Biochemist: What surface does this minibinder cover on its target, a DUF4128 domain-containing protein from Microbulbifer?

The target sequence is MYSKIYSALVQHYISGGFGLPTGYENDGFEPDVGAPYAAVYNLPADSYPDTVGEIGRDERVGIFQISIFYPTGGGRGDALAMTDQILMHFKAGSFPEYSGQIVTIHSSTISPGRVVDGWYQLDISAAWTATTLR

The starting design is SLAEEKEAFIEMQEEMLEQRLKQMAKQALGPPMSPDEIEEKVQEQMKQLRPIVKEMFRERAKAAAAAG

Here is the predicted structure of the unmutated complex.
């Protein structure tokens, strides 16, 4: 039930109140020139039913990625402060939940920042697991 | 052997996850990444995920055997 997993993760992101205009997968989002923004993605791994799992239950694992983009030239302090907020909100032992589906956050990390096309970009990767019923 | 089959299954799951992370990086919003940038990012994410995947599938196999 990846739709509930995605909803749990996105609702948890929204509940953080980070204040960034955010693009979601396959959304028509267009960021304003010169303004910070975010993009979020969920990347579940496939699982094989039955051979290593309990009957009627599957374990899912994946990455929920939050990318933040800050215009270059303003220093890195605001971007790094935002990553601190996001990392705390997605810390290990967080339990996003939607419609009875619980998602467990195991860890969250940041990528090294990079400058590309006038943007300073940092990626936060939250590793998650979830148990689903078949 | 059964142990070899379990390790091959875990490796397959890791490979499938790695390919999905590469596809996400190609489709991500924002400036395009070069192939080298994609590889570096995916390998950092895989460092985070590999222990989880290995432990999850190995522990489930142990639990199933103990329950049987």
């Amino acid at each position: 039930m990846y739709s509930k997993i995605y909803s749990a993760l996105v609702q948890h992101y929204i509940s953080g109140g980070f204040g960034l205009p955010t693009g979601y997968e396959n959304d028509g989002f267009e960021p304003d020139v010169g303004a910070p923004y975010a993009a979020v993605y969920n990347l579940p791994a496939d699982s094989y039913p039955d051979t290593v799992g309990e009957i009627g239950r599957d374990e899912r694992v994946g990455i929920f990625q939050i990318s933040i983009f800050y215009p270059t030239g303003g220093g890195r302090g605001d971007a790094l402060a935002m990553t601190d907020q996001i990392l705390m909100h997605f810390k290990a032992g967080s339990f996003p939940e939607y419609s009875g589906q619980i998602v467990t956050i195991h860890s969250s990390t940041i990528s090294p920042g990079r400058v590309v096309d006038g943007w300073y970009q940092l990626d936060i990767s939250a590793a998650w697991t979830a148990t689903t019923l078949r | 052997s059964l142990a070899e089959e379990k390790e091959a299954f875990i490796e397959m799951q890791e490979e499938m996850l790695e390919q999905r992370l590469k596809q996400m990086a190609k489709q991500a919003l924002g400036p395009p990444m070069s192939p080298d940038e994609i590889e570096e990012k995916v390998q950092e994410q895989m460092k985070q995920l590999r222990p989880i995947v290995k432990e999850m599938f190995r522990e489930r196999a142990k639990a199933a055997a103990a329950a049987g």

Structural biologist: It covers a face of strands and their neighbouring loops, using two helices and the loop between them. All structures and outcomes here are computed, with binding judged from modelled interfaces rather than measured.

Biochemist: What do M24Q and Q48L do to the starting design?

Structural biologist: Predicted binding is about the same. In helix 1, Gln24 keeps methionine's contact with target Leu43 and adds a hydrogen bond to the Pro44 backbone. In helix 2, Leu48 gives up glutamine's hydrogen bonds to target Ser107, Thr109 and Ser125, but lies against Thr109, Ser125 and Ala127. Gains and losses may cancel. The start remains the working design.

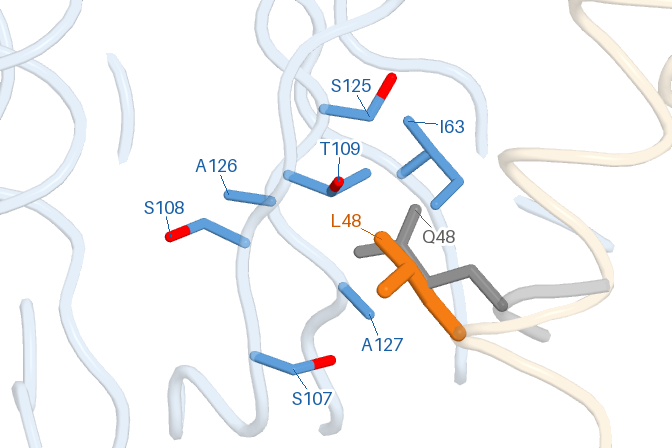
Q48L near target Ser107, Thr109, Ser125 and Ala127, with the old side chain gray, the new one orange and target residues blue. In every panel, a dashed line is a polar contact in that particular model; the text goes by what most predictions agree on, which may be fewer bonds.

Biochemist: How about G30A, L49E and R60A?

Structural biologist: Predicted binding is far weaker, with no reliable model of the complex. Binder Leu49 originally rests on target Ile63, where burying a charge could be costly. The mutant also stiffens the loop at Gly30 and removes the side chain touching target Glu59, so the blame cannot be assigned.

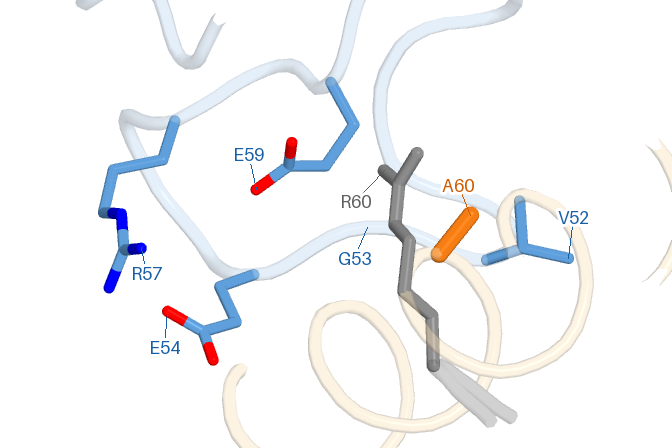
R60A overlaid on the earlier pose, near target Arg57 and Glu59.

Biochemist: And R20H with M33E?

Structural biologist: They leave predicted binding essentially unchanged. Binder His20 keeps arginine's hydrogen bond to the target's Pro44 backbone, though not its packing. In the loop, Glu33 loses methionine's contact with target Arg114 and sits near the like-charged Asp123, with little apparent cost overall.

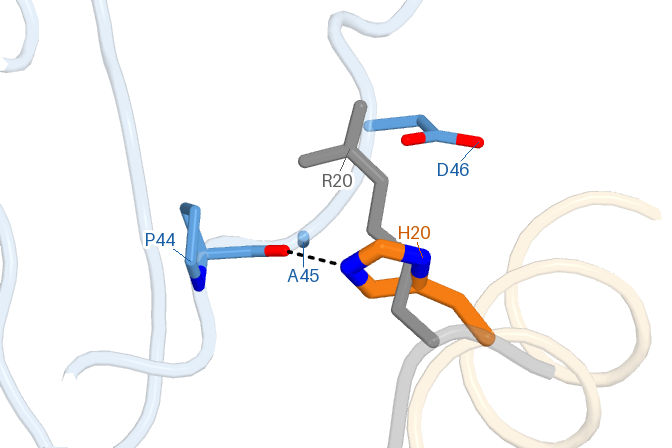
R20H beside target Pro44, Ala45 and Asp46.

Biochemist: What happens with M24F and L49M?

Structural biologist: Predicted binding holds level. Binder Phe24 adds target Tyr41 to the Leu43 contact, while binder Ala28 loses Tyr41. Flexible Met49 reaches beyond target Ile63 to Gly62 and Ala127. Both sites stay hydrophobic, but the wider contact brings no clear gain.

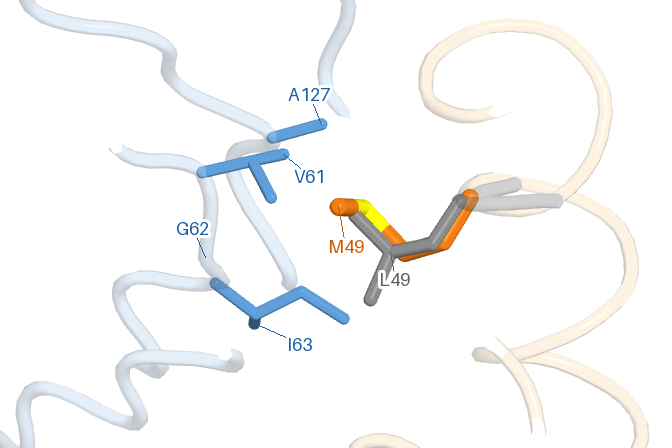
L49M among target Val61, Gly62, Ile63 and Ala127.

Biochemist: Take M12K, E37P and V53Y.

Structural biologist: This mutant has weaker predicted binding, and its placement is uncertain. Binder Met12 has no stable contact to lose. Proline at 37, however, removes a salt bridge to target Arg114 and may disturb helix 2, while tyrosine may be too bulky where Val53 meets target Val61.

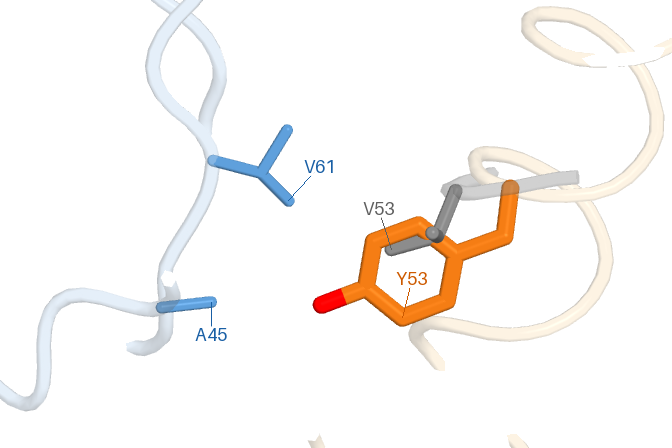
V53Y near target Ala45 and Val61.

Biochemist: What about L29V, Q48T and R60Q?

Structural biologist: Predicted binding is weaker, and no dependable pose emerges. In the working design, the loop's Leu29 touches target Tyr37 and Ala39, Gln48 bonds to Ser107 and Thr109, and Arg60 meets Glu59. Each replacement is shorter, so lost reach is plausible, though unproven.

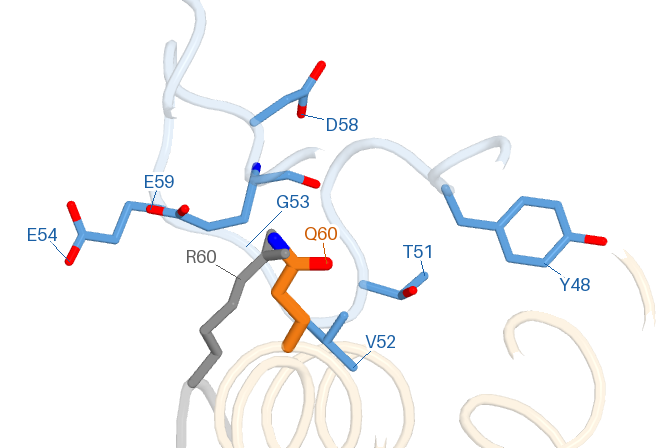
R60Q overlaid on the earlier pose, near target Asp58 and Glu59.

Biochemist: And M33A, K41A and Q45R together?

Structural biologist: They give weaker predicted binding, without a trustworthy pose. The alanines remove the side chain touching target Arg114 and the lysine that pairs with target Asp123 and Gln65. Arginine may also fit poorly where binder Gln45 hydrogen-bonds to Gln65 and Ser125. Much of one polar network changes at once.

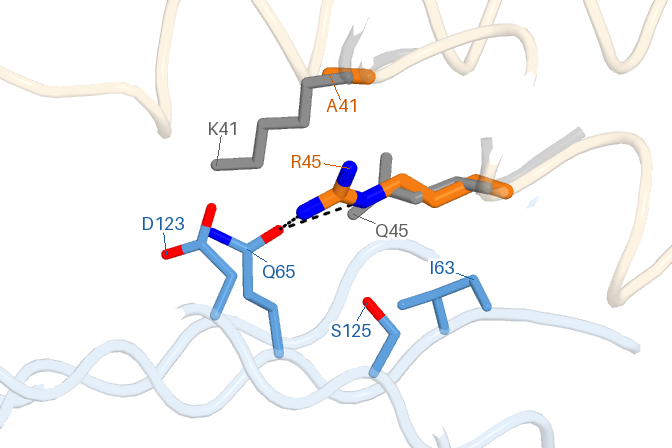
Q45R and K41A near target Gln65, Asp123 and Ser125.

Biochemist: How do R20L, L29K and V53I fare?

Structural biologist: Predicted binding comes out weaker. The original binder residues meet the target at Pro44, at Tyr37 and Ala39, and at Val61, respectively. The mutant cannot be placed with confidence, so contacts do not reveal which change matters.

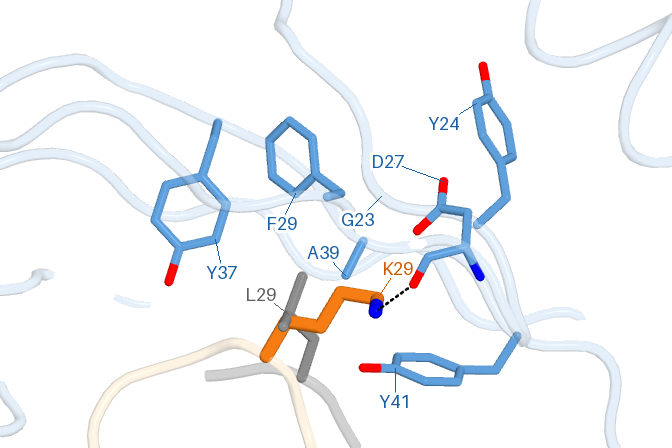
L29K near target Asp27, Tyr37, Ala39 and Tyr41.

Biochemist: What of Q45K with Q48N?

Structural biologist: Predicted binding is weaker for this pair, whose pose is unresolved. The two binder glutamines normally hydrogen-bond across the strands, to target Gln65, Ser107, Thr109 and Ser125. Lysine cannot accept a hydrogen bond as glutamine does, and asparagine may fall short of its partners.

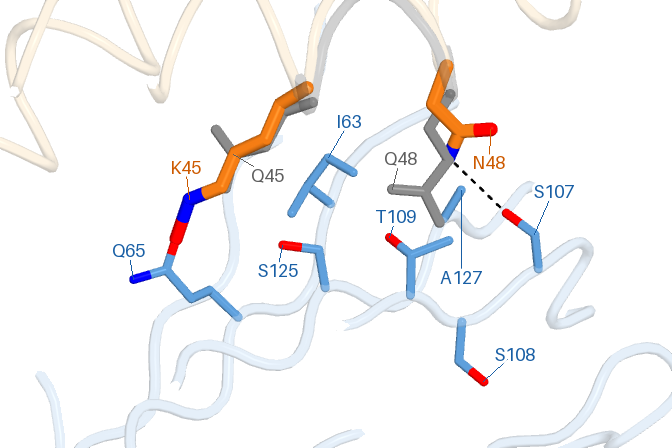
Q48N and Q45K near target Gln65, Ser107, Thr109 and Ser125.

Biochemist: Suppose the mutations are L17F, A28Q and Q45E.

Structural biologist: There is no real change in predicted binding. Binder Glu45 loses the bond to target Gln65 but keeps Ser125 and touches Ile63, perhaps because it retains glutamine's shape. Binder Phe17 adds target Leu43 to its Ala45 contact as binder Leu21 loses Leu43. Gln28, like alanine, rests on target Tyr41.

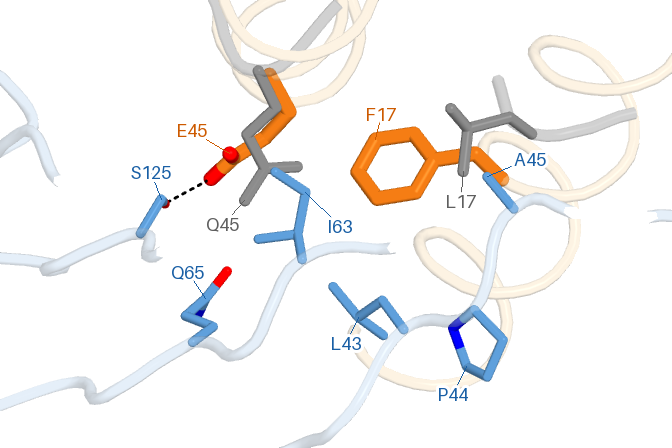
Q45E and L17F near target Leu43, Ala45, Ile63 and Ser125.

Biochemist: What comes of F9R, Q48P and L49F?

Structural biologist: Weaker predicted binding, with no convincing pose. Proline in the middle of helix 2 is a natural suspect, since it breaks backbone hydrogen bonding. But the mutant also replaces the binder ring lying against target Tyr48 and puts a bulkier residue by target Ile63.

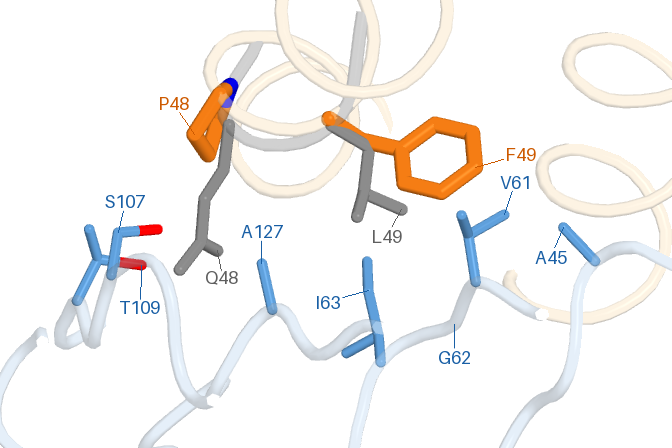
Q48P and L49F near target Ile63, Thr109 and Ala127.

Biochemist: And M16W with R60L?

Structural biologist: Predicted binding stays much the same, although the pose shifts. Binder Trp16 covers target Leu43, Pro44 and Ala45 in place of methionine's Asp46, while binder Leu17 and Arg20 lose their contacts there. The ring seems to displace its neighbours. Leu60 still touches target Glu59. No mutation has been carried forward so far.

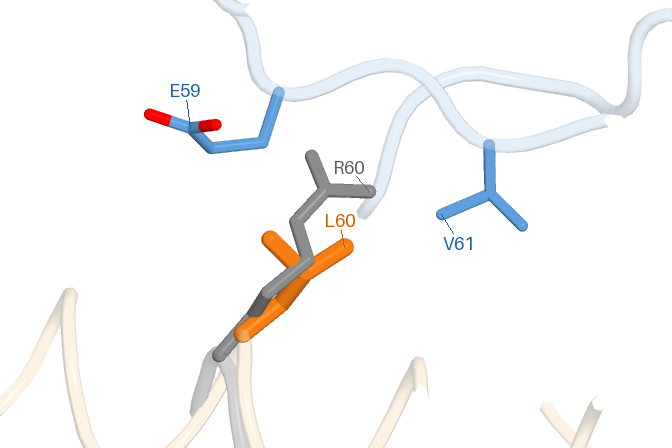
R60L near target Glu59 and Val61, with the old binder overlaid on the new pose.

Biochemist: How about L29I and L49A?

Structural biologist: Predicted binding is comparable. Binder Ile29 trades target Tyr37 for Gly23, keeping Ala39 and the backbone hydrogen bond to Tyr41. Ala49 only grazes target Ile63, which suggests that a large side chain is not essential there.

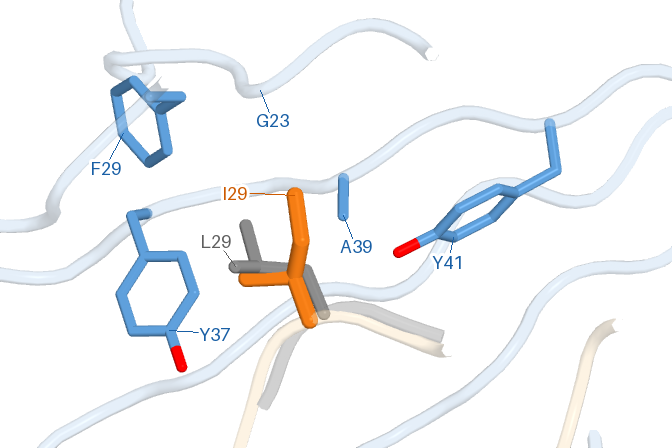
L29I among target Gly23, Tyr37, Ala39 and Tyr41.

Biochemist: What does R20L do alongside Q48L?

Structural biologist: Predicted binding is stronger, and this becomes the working design. Binder Leu20 gives up arginine's hydrogen bond and lies against target Leu43 and Pro44. Leu48 exchanges glutamine's bonds for packing on target Ile63, Thr109, Ser125 and Ala127. Both patches offer nonpolar surface, which probably suits leucine. Each mutation has appeared with other partners without a gain, so neither earns the credit alone.

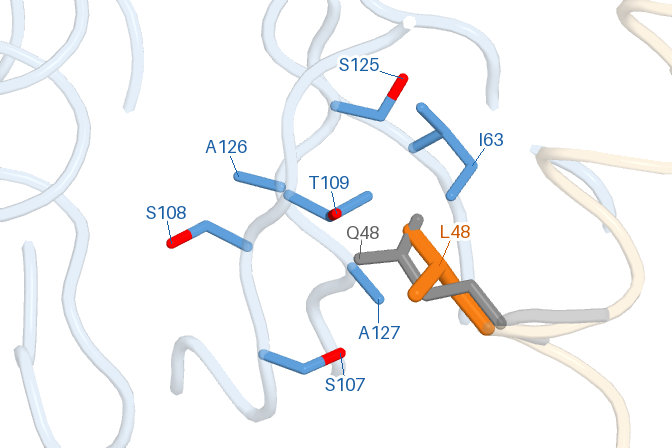
Q48L near target Ile63, Thr109, Ser125 and Ala127.

Biochemist: On that background, what about F9L, Q13N and L49H?

Structural biologist: Predicted binding is much weaker, and the pose becomes unreliable. In the working design, Phe9 covers target Asp46, Ser47 and Tyr48, while Gln13 bonds to the backbone of Ala45 and Asp46. Shortening them may loosen helix 1, and polar histidine may be unsuited to target Gly62 and Ile63, where Leu49 sits.

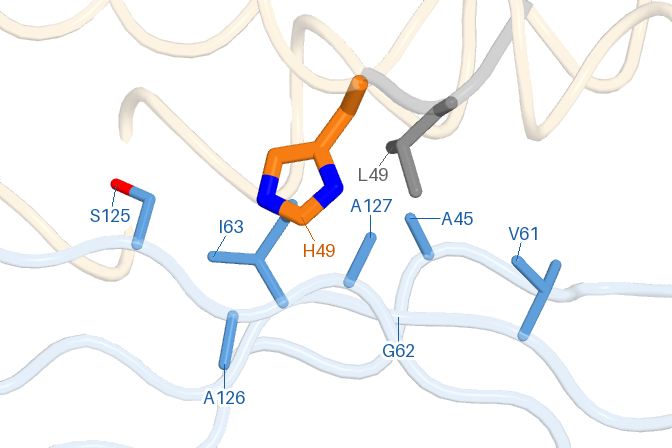
L49H overlaid on the earlier pose, near target Gly62 and Ile63.

Biochemist: And M12R, M16R and L29K?

Structural biologist: This trio makes predicted binding stronger and is carried forward. Binder Lys29 forms a salt bridge with target Asp27 and bonds to its backbone, while holding Tyr37 and Tyr41 through backbone hydrogen bonds. Arg16 turns methionine's contact with target Asp46 into a salt bridge and bonds to the Pro44 backbone. Arg12 leaves target Ser47 and merely brushes Asp46. Complementing these acidic loops probably helps. With R20L and L29K both now accommodated, V53I becomes the suspect in their earlier mutant, though the background differs.

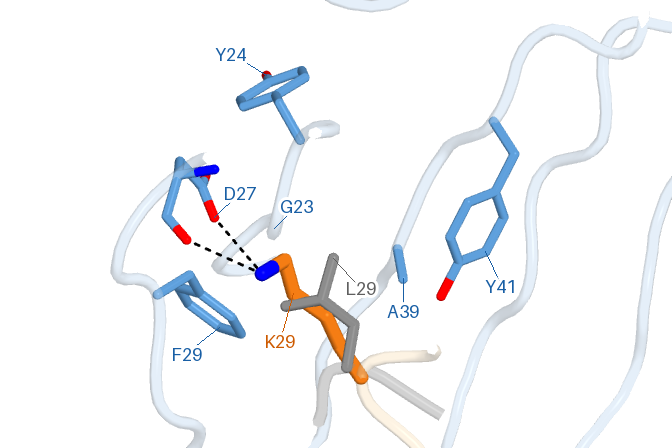
L29K near target Asp27, Phe29, Ala39 and Tyr41.

Biochemist: What is the result of Q13V, L49I and F57Y?

Structural biologist: Stronger predicted binding, so the working design takes all three. The contacts do not explain it. Binder Val13 keeps target Ala45 but loses Asp46, Ile49 keeps Ile63 but loses Gly62, and Tyr57 lacks phenylalanine's steady contact with target Tyr48.

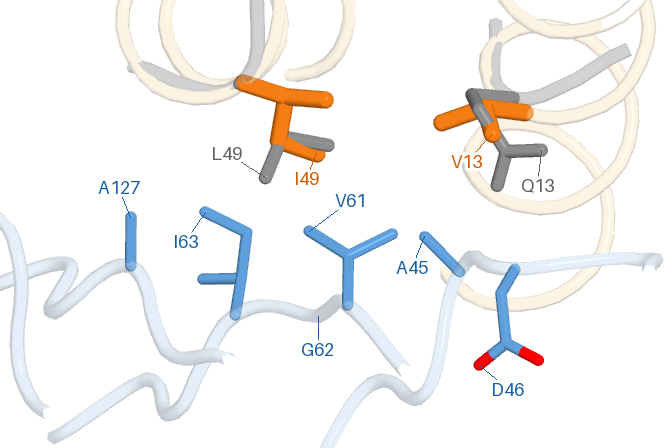
Q13V and L49I near target Ala45, Asp46 and Ile63.

Biochemist: And M33E, Q45H and I49L?

Structural biologist: Predicted binding is far weaker. Binder Glu33 gains a salt bridge with target Arg114 but approaches the like-charged Asp123. His45 keeps target Ile63 and Gln65 but loses the bond to Ser125, and binder Lys41 loses Ser111 and its packing on Asp123. Leu49 still touches Ile63. Since Glu33 and Leu49 are tolerated in earlier designs, His45 is the likeliest cause, though it is not isolated.

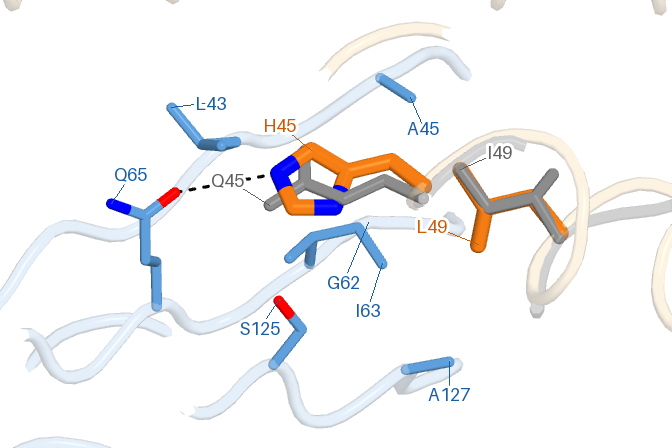
Q45H and I49L near target Ile63, Gln65 and Ser125.

Biochemist: Which design is best overall?

Structural biologist: The one carrying M12R, Q13V, M16R, R20L, L29K, Q48L, L49I and F57Y. Its predicted binding is far stronger than the start's, with a confidently modelled interface.

Its sequence is SLAEEKEAFIERVEERLEQLLKQMAKQAKGPPMSPDEIEEKVQEQMKLIRPIVKEMYRERAKAAAAAG

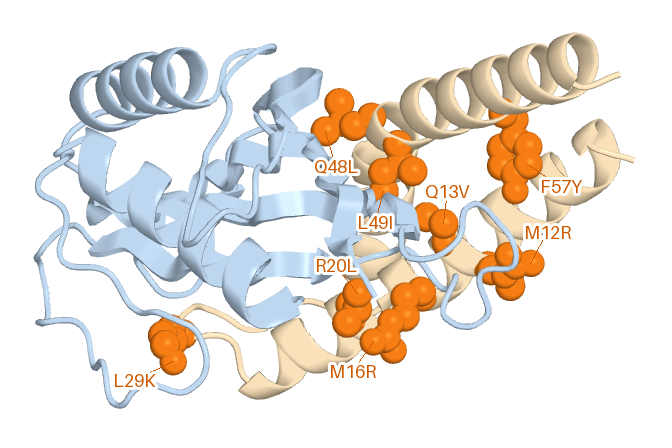
The final complex, with the target pale blue, the binder pale orange and side chains that differ from the start as orange spheres.

Biochemist: So what does this target want from a binder?

Structural biologist: The predictions favor a hydrophobic centre with matched polar groups around it. Binder Leu17, Leu20 and Leu21 cover target Leu43, while Leu48, Ile49 and Ile52 cover the patch around Ile63, Ala127 and Val61. In the loop, Pro31 rests on target Phe69, Val116 and Trp119, and position 29 bonds through its backbone to Tyr37 and Tyr41.

Among polar residues, they favor binder Lys29 by target Asp27, Glu37 by Arg114, Lys41 by Asp123, and Gln45 bonding to Gln65 and Ser125. Arginines at binder positions 12 and 16 suit the edge near Asp46, although in the final model they hold Ser47 and Ala45 without that salt bridge.

The choices to avoid are less certain, because they all come in combinations. They include proline in helix 2, polar or aromatic residues at binder position 49, arginine, lysine or histidine at 45, short polar residues at 48, and anything larger than valine at 53. Extra contacts alone do not ensure stronger predicted binding.